The target was the growth inhibitor PemK from Bacteroidota.

Target sequence: MEMNKGDIVLIPFPFTDLSGNKLRPAVILFSKESDIMVCFITSNMKWRDFSDIEIKKTEANGLKVDSVLKVSKIATLDKYLLVGKLGILNSSEIAEMNKILENLLKLK

Starting nanobody (numbered sequentially, not by an antibody scheme): AVQLQASGGGFVQPGGSLRLSCAASGFTLPLVLAGWFRQAPGKEREFVSAILWDGGNTYYADSVKGRFTISRDNSKNTVYLQMNSLRAEDTATYYCAAVFLASRGTDEYPLYWGQGTQVTVSS

A model of the two together, with the target as the first chain:
Amino acid sequence: MEMNKGDIVLIPFPFTDLSGNKLRPAVILFSKESDIMVCFITSNMKWRDFSDIEIKKTEANGLKVDSVLKVSKIATLDKYLLVGKLGILNSSEIAEMNKILENLLKLK
Amino acid sequence: AVQLQASGGGFVQPGGSLRLSCAASGFTLPLVLAGWFRQAPGKEREFVSAILWDGGNTYYADSVKGRFTISRDNSKNTVYLQMNSLRAEDTATYYCAAVFLASRGTDEYPLYWGQGTQVTVSS
């Protein structure tokens, strides 16, 4: 399965194995041979901060509810834990995510 | 309780074809995605293919692209995997998986697995 930055995927939580696990949506930040780096999506709109992005549900992104991308909630996990792809963020959402990442990681 | 009933496995010669089926029942939340994984003896379970229930977008592992086709029948809550041009390396136990919409107020999409169905490709 191709994994590109901005893809919305389903991953296990907790990140131990695939048997009987519940899945959470997450956005691909980086993919390499055996690992992916993601940040998590939540439908809980209560706890917002400056690093959060509102994501409206669309057919292109595959989300079934309006959600929040928590750009600061970053994890690296084994690529084989991916269960599926729901869709992709739009270009403005990816640009906003990149800007937040630059600030969080102090790249400028 | 959610039940996933997989069938259609068997023995086939290289170059042959098989069609797997997986029927989902006993669920109360909407089905979001269904798919297939496989596990050969001594190997980790690996992704094969998946289909989004709404819209029907499909995804394939690189090793099966062009040979396998996933499809669904919404009226029967059934996912299918048409496997063509089978190779010895496709020999594995095939598991169907289904993902359902998260309950209100949660971030977790329930994932269920069917019993495996054996596919053996041998001369």
């Amino acid at each position: 399965m191709e994994m590109n930055k901005g893809d919305i995927v389903l991953i296990p939580f907790p990140f131990t194995d695939l048997s009987g696990n519940k899945l959470r949506p997450a956005v691909i930040l980086f993919s390499k041979e055996s690992d992916i780096m993601v940040c998590f999506i939540t439908s809980n709109m209560k706890w917002r901060d400056f690093s959060d992005i509102e994501i409206k549900k669309t057919e292109a992104n595959g989300l079934k509810v309006d959600s929040v991308l928590k750009v600061s909630k970053i994890a690296t996990l084994d690529k084989y834990l991916l269960v599926g792809k729901l869709g992709i963020l739009n270009s403005s959402e990816i640009a906003e995510m990149n800007k937040i990442l630059e600030n969080l990681l102090k790249l400028k | 309780a959610v039940q996933l009933q997989a069938s259609g496995g068997g023995f086939v010669q290289p170059g042959g074809s098989l069609r797997l089926s997986c029927a989902a029942s006993g669920f109360t939340l909407p089905l979001v995605l269904a798919g297939w994984f496989r596990q050969a003896p001594g190997k980790e379970r690996e992704f094969v293919s998946a289909i989004l229930w709404d819209g029907g977008n499909t995804y394939y592992a690189d090793s099966v692209k062009g040979r396998f086709t996933i499809s669904r029948d919404n009226s029967k809550n059934t996912v299918y995997l048409q496997m063509n041009s089978l190779r010895a390396e496709d020999t594995a136990t095939y598991y169907c998986a289904a993902v359902f919409l998260a309950s209100r107020g949660t971030d977790e999409y329930p994932l269920y697995w069917g019993q495996g169905t054996q596919v053996t490709v041998s001369s």

All structures and binding outcomes came from computed predictions rather than measurements.

## Round 1

With p.Asp107Asn/p.Leu111Asn, the modelled complex seemed more loosely bound than the starting one. In the binder's CDR3 loop, Asp107 had formed a salt bridge with target Arg24 and hydrogen bonds with Thr42 and Ser43, while Leu111 had rested against target Asn21 and Leu23. The mutations removed a charge and a hydrophobic side chain, but the variant could not be placed reliably, and neither was kept.

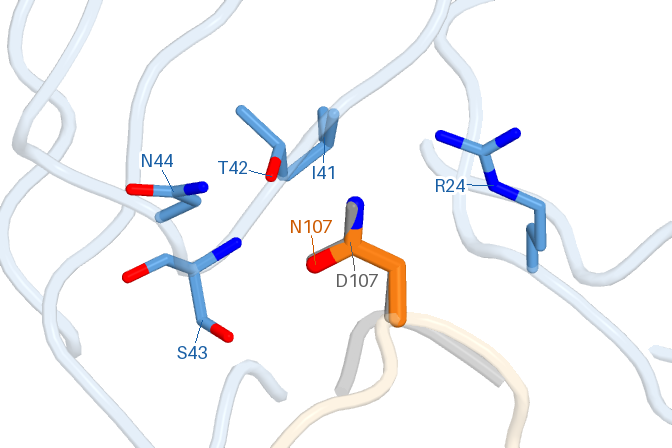
Binder p.Asp107Asn overlaid on the earlier pose, with the old side chain gray, the new one orange and target residues, including Arg24, Thr42 and Ser43, blue. Throughout, dashed lines are the polar contacts of just the one model drawn; some don't hold up in repeat predictions, and the text doesn't count them.

## Round 2

Predicted affinity following p.Asp107Ile/p.Tyr109Leu decreased relative to the starting design. Tyr109 in CDR3 had covered a hydrophobic target patch formed by Leu10, Leu23 and Pro25. The smaller leucine may have filled it less well, and isoleucine at 107 offered no polar group, although the new contacts were uncertain.

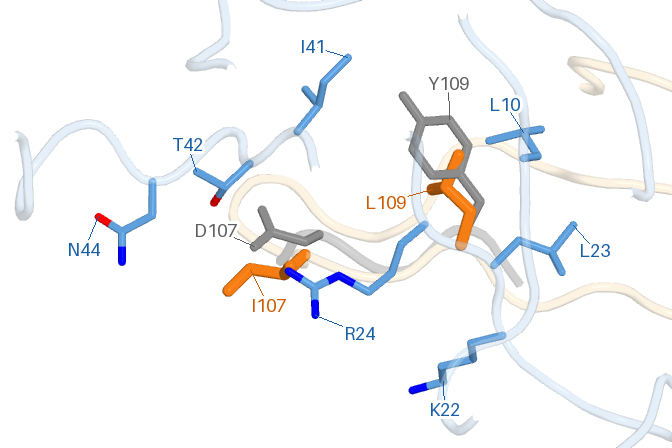
Binder p.Asp107Ile/p.Tyr109Leu overlaid on the earlier pose, with target Leu10, Leu23, Arg24 and Thr42.

## Round 3

The p.Leu33Asp/p.Glu108Phe variant was predicted to bind less strongly. Leu33 in CDR1 had lain against target Gly84, and Glu108 in CDR3 had paired with target Lys22. Burying a charge at 33 or losing the salt bridge could have been costly, but no dependable pose distinguished these explanations.

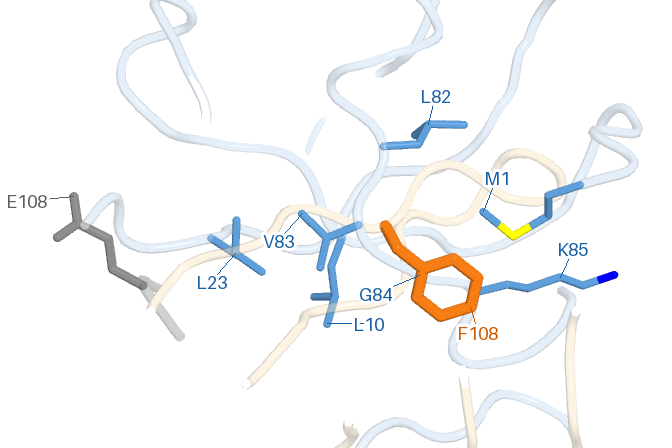
Binder p.Glu108Phe overlaid on the earlier pose, with target Leu10, Leu23, Val83 and Gly84.

## Round 4

Given p.Asp107Thr/p.Glu108Asp, binding was expected to diminish. These adjacent acidic binder residues had formed salt bridges with target Arg24 and Lys22, respectively. Threonine removed one charge and aspartate shortened the reach of the other, but the resulting geometry was unresolved.

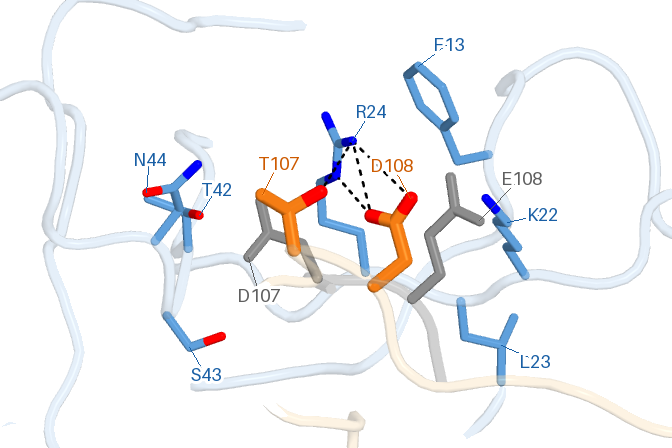
Binder p.Asp107Thr/p.Glu108Asp with target Lys22, Arg24, Thr42 and Ser43.

## Round 5

Computed affinity following p.Val99Phe/p.Asp107Gln turned out lower. Val99 in CDR3 had touched target Leu23, where a phenyl ring may have been too bulky. Glutamine also lengthened the binder side chain that had faced target Thr42 and Ser43. Without a trustworthy pose, crowding remained only a possibility.

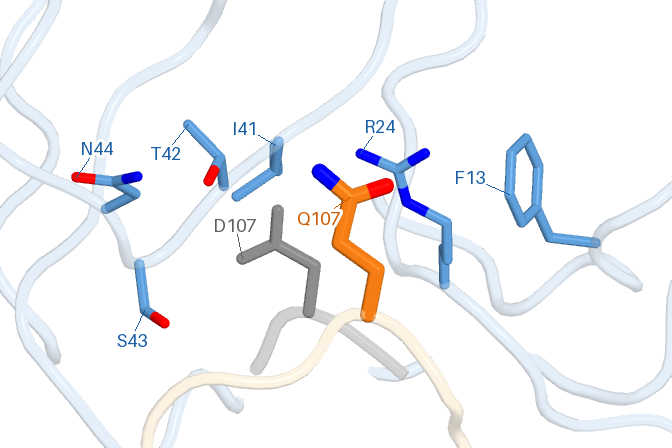
Binder p.Asp107Gln overlaid on the earlier pose, with target Arg24, Thr42 and Ser43.

## Round 6

The p.Leu33Gln/p.Leu111His variant came out about level with the starting design in predicted binding and was not adopted. Both binder leucines, previously against target Gly84 and against Asn21 and Leu23, gave way to more polar residues. The result suggested some tolerance at these positions, though the variant's placement was uncertain.

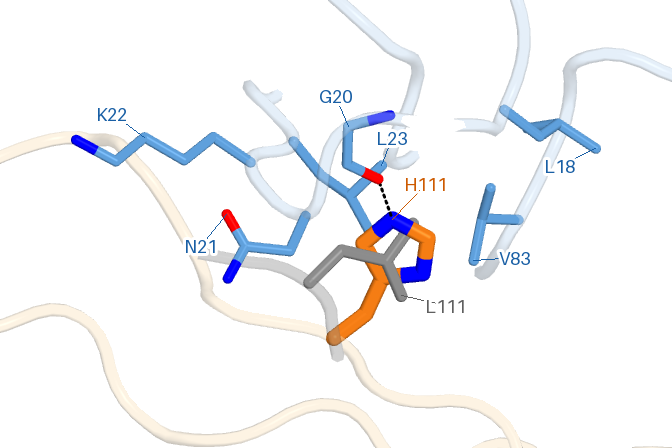
Binder p.Leu111His with target Asn21, Leu23 and Val83.

## Round 7

With p.Tyr59Glu/p.Leu111Asp, the predicted complex seemed looser. Tyr59 in CDR2 had contacted target Met1 and Lys85 and hydrogen-bonded to the Lys85 backbone. The new contacts could not be established, but a carboxylate at binder position 111 would plausibly have been a poor neighbour for hydrophobic target Leu23.

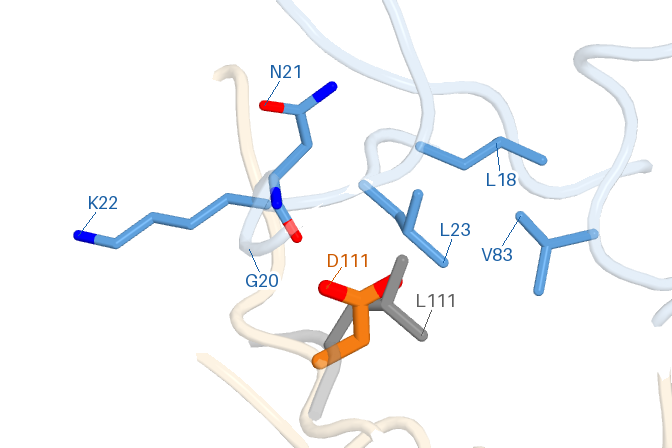
Binder p.Leu111Asp overlaid on the earlier pose, with target Asn21, Leu23 and Val83.

## Round 8

Modelled affinity following p.Tyr59Arg/p.Tyr109Phe decreased relative to the starting design, still the best design so far. Arginine added a positive charge to the binder at a site beside target Lys85, possibly causing repulsion, while phenylalanine removed only the hydroxyl at 109. No reliable pose emerged, and the two effects could not be separated.

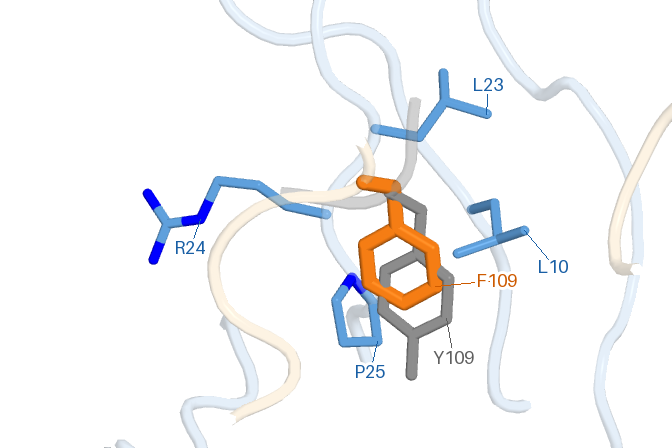
Binder p.Tyr109Phe with target Leu10, Leu23, Arg24 and Pro25.

## Round 9

The p.Leu52Asn/p.Asp107Asn variant was predicted to bind far more strongly and became the best design so far. In CDR2, Leu52 had leaned on target Leu86, whereas Asn52 hydrogen-bonded to the backbone of target Lys85. Binder Asn107 settled against target Pro25 and Ser43, giving up the aspartate's salt bridge and hydrogen bonds, and binder Thr106 lost its backbone bond to Ser43.

The salt bridge to target Arg24 was therefore dispensable in this setting. An amide at 52 may have suited the target's available backbone groups, but neither mutation was tried alone.

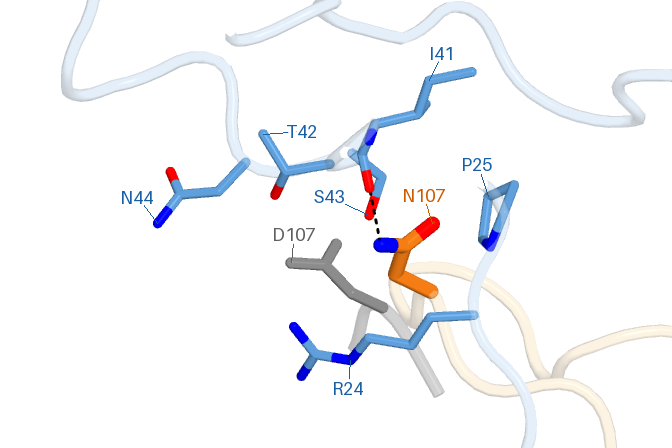
Binder p.Asp107Asn with target Arg24, Pro25, Thr42 and Ser43.

## Round 10

Given p.Asn107Lys/p.Tyr109Arg, expected binding was greatly diminished. Binder Asn107 had lain against target Pro25 and Ser43, and Tyr109 against target Leu10 and Pro25. Two long, positive side chains probably suited this partly hydrophobic surface poorly, especially near target Lys22 and Arg24, although their positions could not be modelled with confidence.

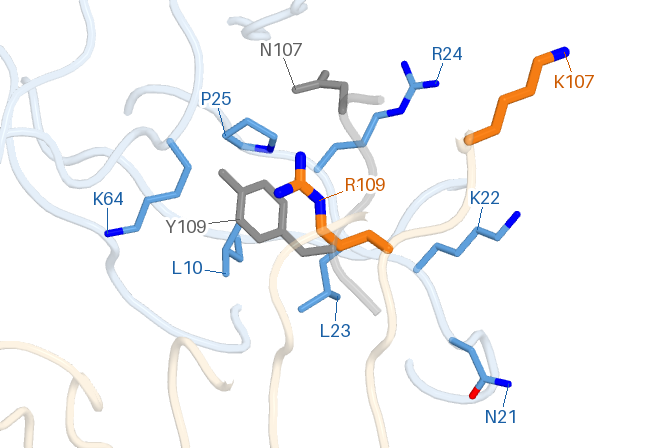
Binder p.Asn107Lys/p.Tyr109Arg overlaid on the earlier pose, with target Leu10, Lys22, Arg24 and Pro25.

## Round 11

Predicted affinity following p.Leu33Tyr turned out lower. The tyrosine kept the leucine's contact with target Gly84, reached Lys85 and hydrogen-bonded to its backbone. Meanwhile, binder Asn52 switched its bond from that backbone to target Leu86. The added contacts did not explain the decline, though the large ring may have fitted awkwardly.

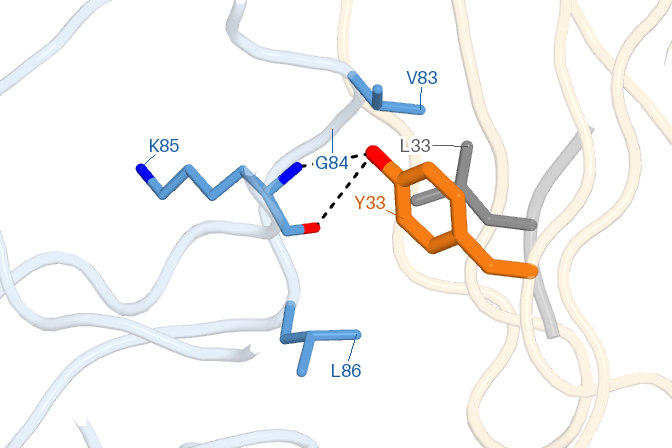
Binder p.Leu33Tyr with target Val83, Gly84, Lys85 and Leu86.

## Round 12

In the prediction, p.Tyr59Gln came out ahead of the best design so far, and it was carried forward. Glutamine at this CDR2 position touched target Met1 and Lys85, just as tyrosine had, so the contacts offered no clear reason. A slimmer, flexible polar side chain may have been easier to accommodate there.

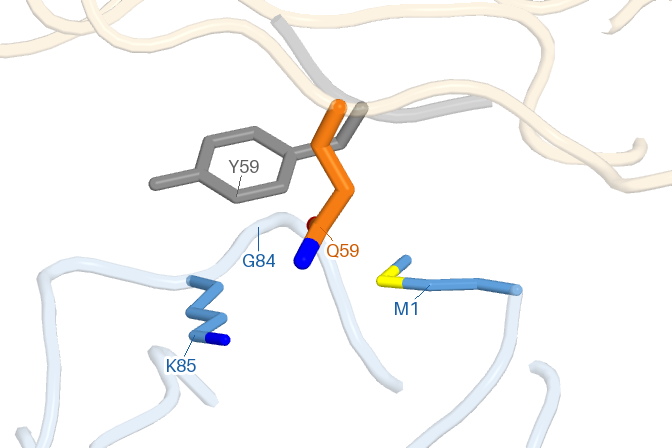
Binder p.Tyr59Gln with target Met1, Gly84 and Lys85.

## Round 13

With p.Gly105Leu, the modelled complex seemed about as tightly bound, and glycine was retained. This CDR3 position hydrogen-bonded to target Ser43 through its backbone both before and after the mutation. The leucine side chain found no additional partner, consistent with the neutral result.

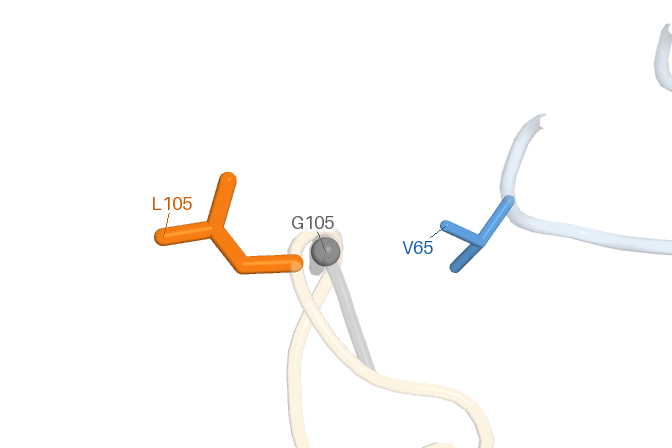
Binder p.Gly105Leu with target Val65.

## Round 14

Computed affinity following p.Pro110Glu/p.Leu111Ile increased over the best design so far, and both CDR3 mutations were kept. Pro110 had only grazed target Asn21, whereas Glu110 packed against it and formed a salt bridge with target Lys22, which binder Glu108 relinquished.

Binder Ile111 preserved the backbone hydrogen bond with target Asn21 and the contacts with Leu23 and Val83, and added packing against Asn21. Binder Val99 also reached target Leu10. A better-placed charge pair, closer packing or both could have accounted for the gain.

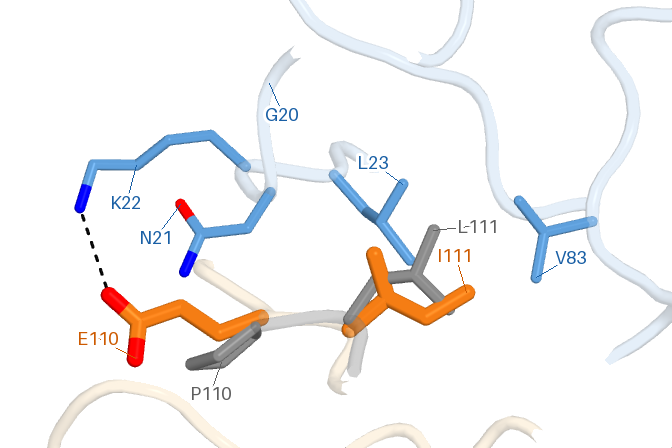
Binder p.Pro110Glu/p.Leu111Ile with target Asn21, Lys22, Leu23 and Val83.

## Round 15

Given p.Leu33Pro/p.Gly105Tyr, binding was expected to be much weaker. Binder Leu33 had sat against target Val83 and Gly84, but proline only brushed Leu10 and Gly84. Binder Tyr105 made a backbone hydrogen bond to target Ser43, which glycine had scarcely touched in the best design so far.

Elsewhere, binder Asn52 lost its bond to target Leu86, Asp54 its salt bridge with target Lys64, and Val99 its contact with target Leu10. Adding a proline or replacing a flexible glycine may have reshaped the loops enough to disturb these sites.

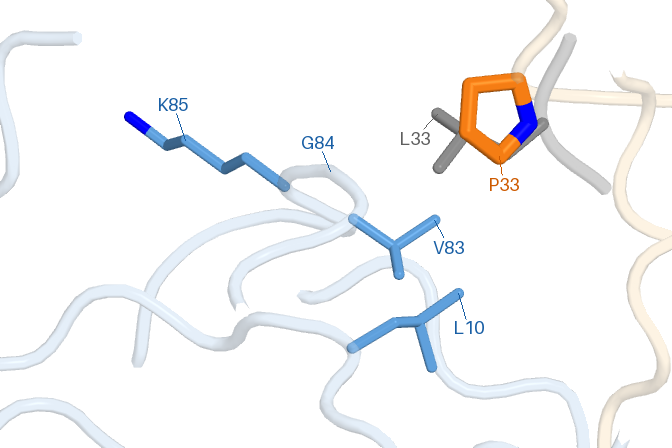
Binder p.Leu33Pro with target Leu10, Val83, Gly84 and Lys85.

## Round 16

Predicted affinity following p.Asn107Thr was essentially unchanged, and asparagine stayed. Threonine maintained the packing against target Pro25 and Ser43 and the bond from its own backbone to Ser43. It traded a hydrogen bond with target Ser67 for one with the Ser43 backbone, suggesting that either small polar residue could serve.

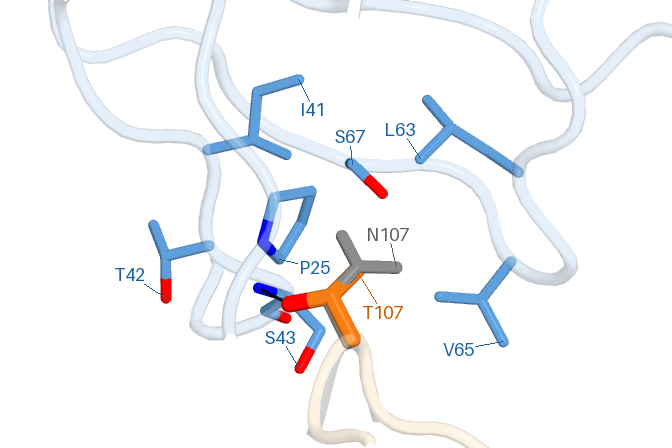
Binder p.Asn107Thr with target Pro25, Ser43 and Ser67.

## Round 17

The p.Tyr109His/p.Glu110Gly variant fell behind the best design so far in predicted binding. Binder His109 kept the backbone bond to target Leu23 and contact with Leu10 and Leu23, but no longer reached Pro25 or Leu86. Binder Gly110 only skimmed target Asn21, and the salt bridge with target Lys22 returned to binder Glu108.

Binder Asn107 gained contacts with target Leu63 and Lys64, but binder Phe37, Asn52 and Asp54 lost interactions with target Val83, Leu86 and Lys64, respectively. Reduced hydrophobic coverage and a more flexible loop were both plausible causes.

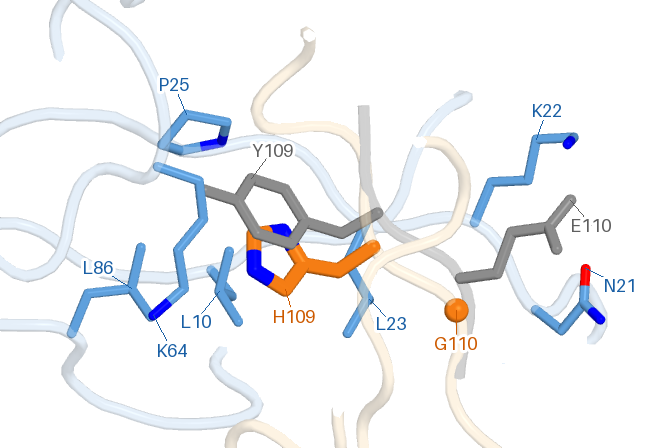
Binder p.Tyr109His/p.Glu110Gly with target Leu10, Lys22, Leu23, Pro25 and Leu86.

## Overall best design

The design from round 14 was the best overall, carrying p.Leu52Asn/p.Tyr59Gln/p.Asp107Asn/p.Pro110Glu/p.Leu111Ile. Its interface was modelled with confidence, and it was predicted to bind far more strongly than the starting nanobody.

Final sequence: AVQLQASGGGFVQPGGSLRLSCAASGFTLPLVLAGWFRQAPGKEREFVSAINWDGGNTQYADSVKGRFTISRDNSKNTVYLQMNSLRAEDTATYYCAAVFLASRGTNEYEIYWGQGTQVTVSS

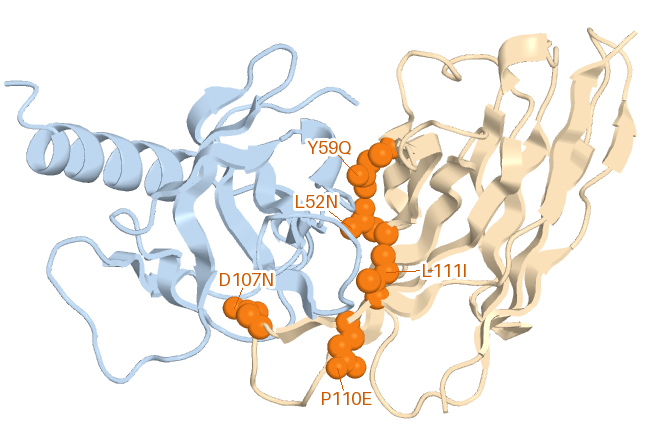
The final complex, with the target pale blue, the binder pale orange and side chains that differ from the start as orange spheres.

## What the predictions favored

In CDR3, the predictions favored backbone hydrogen bonds from binder positions 109 and 111 to target Leu23 and Asn21. Around these, tyrosine at 109 covered target Leu10, Leu23, Pro25 and Leu86, supported by compact hydrophobic residues at 99 and 111, while glutamate at 110 paired with target Lys22. Binder position 107 suited a small, neutral polar residue, asparagine or threonine, beside target Ser43.

Along target Val83 to Leu86, the preferred binder presented leucine at 33 and amides at 52 and 59 that bonded to the target backbone. Binder Asp54 added a salt bridge with target Lys64.

The predictions disfavored tyrosine at binder position 33. Other warnings came only from paired mutations and were less certain: proline or aspartate at 33, bulk at 99, charge at 59 or 111, positive residues at 107 and 109, and smaller replacements for Tyr109.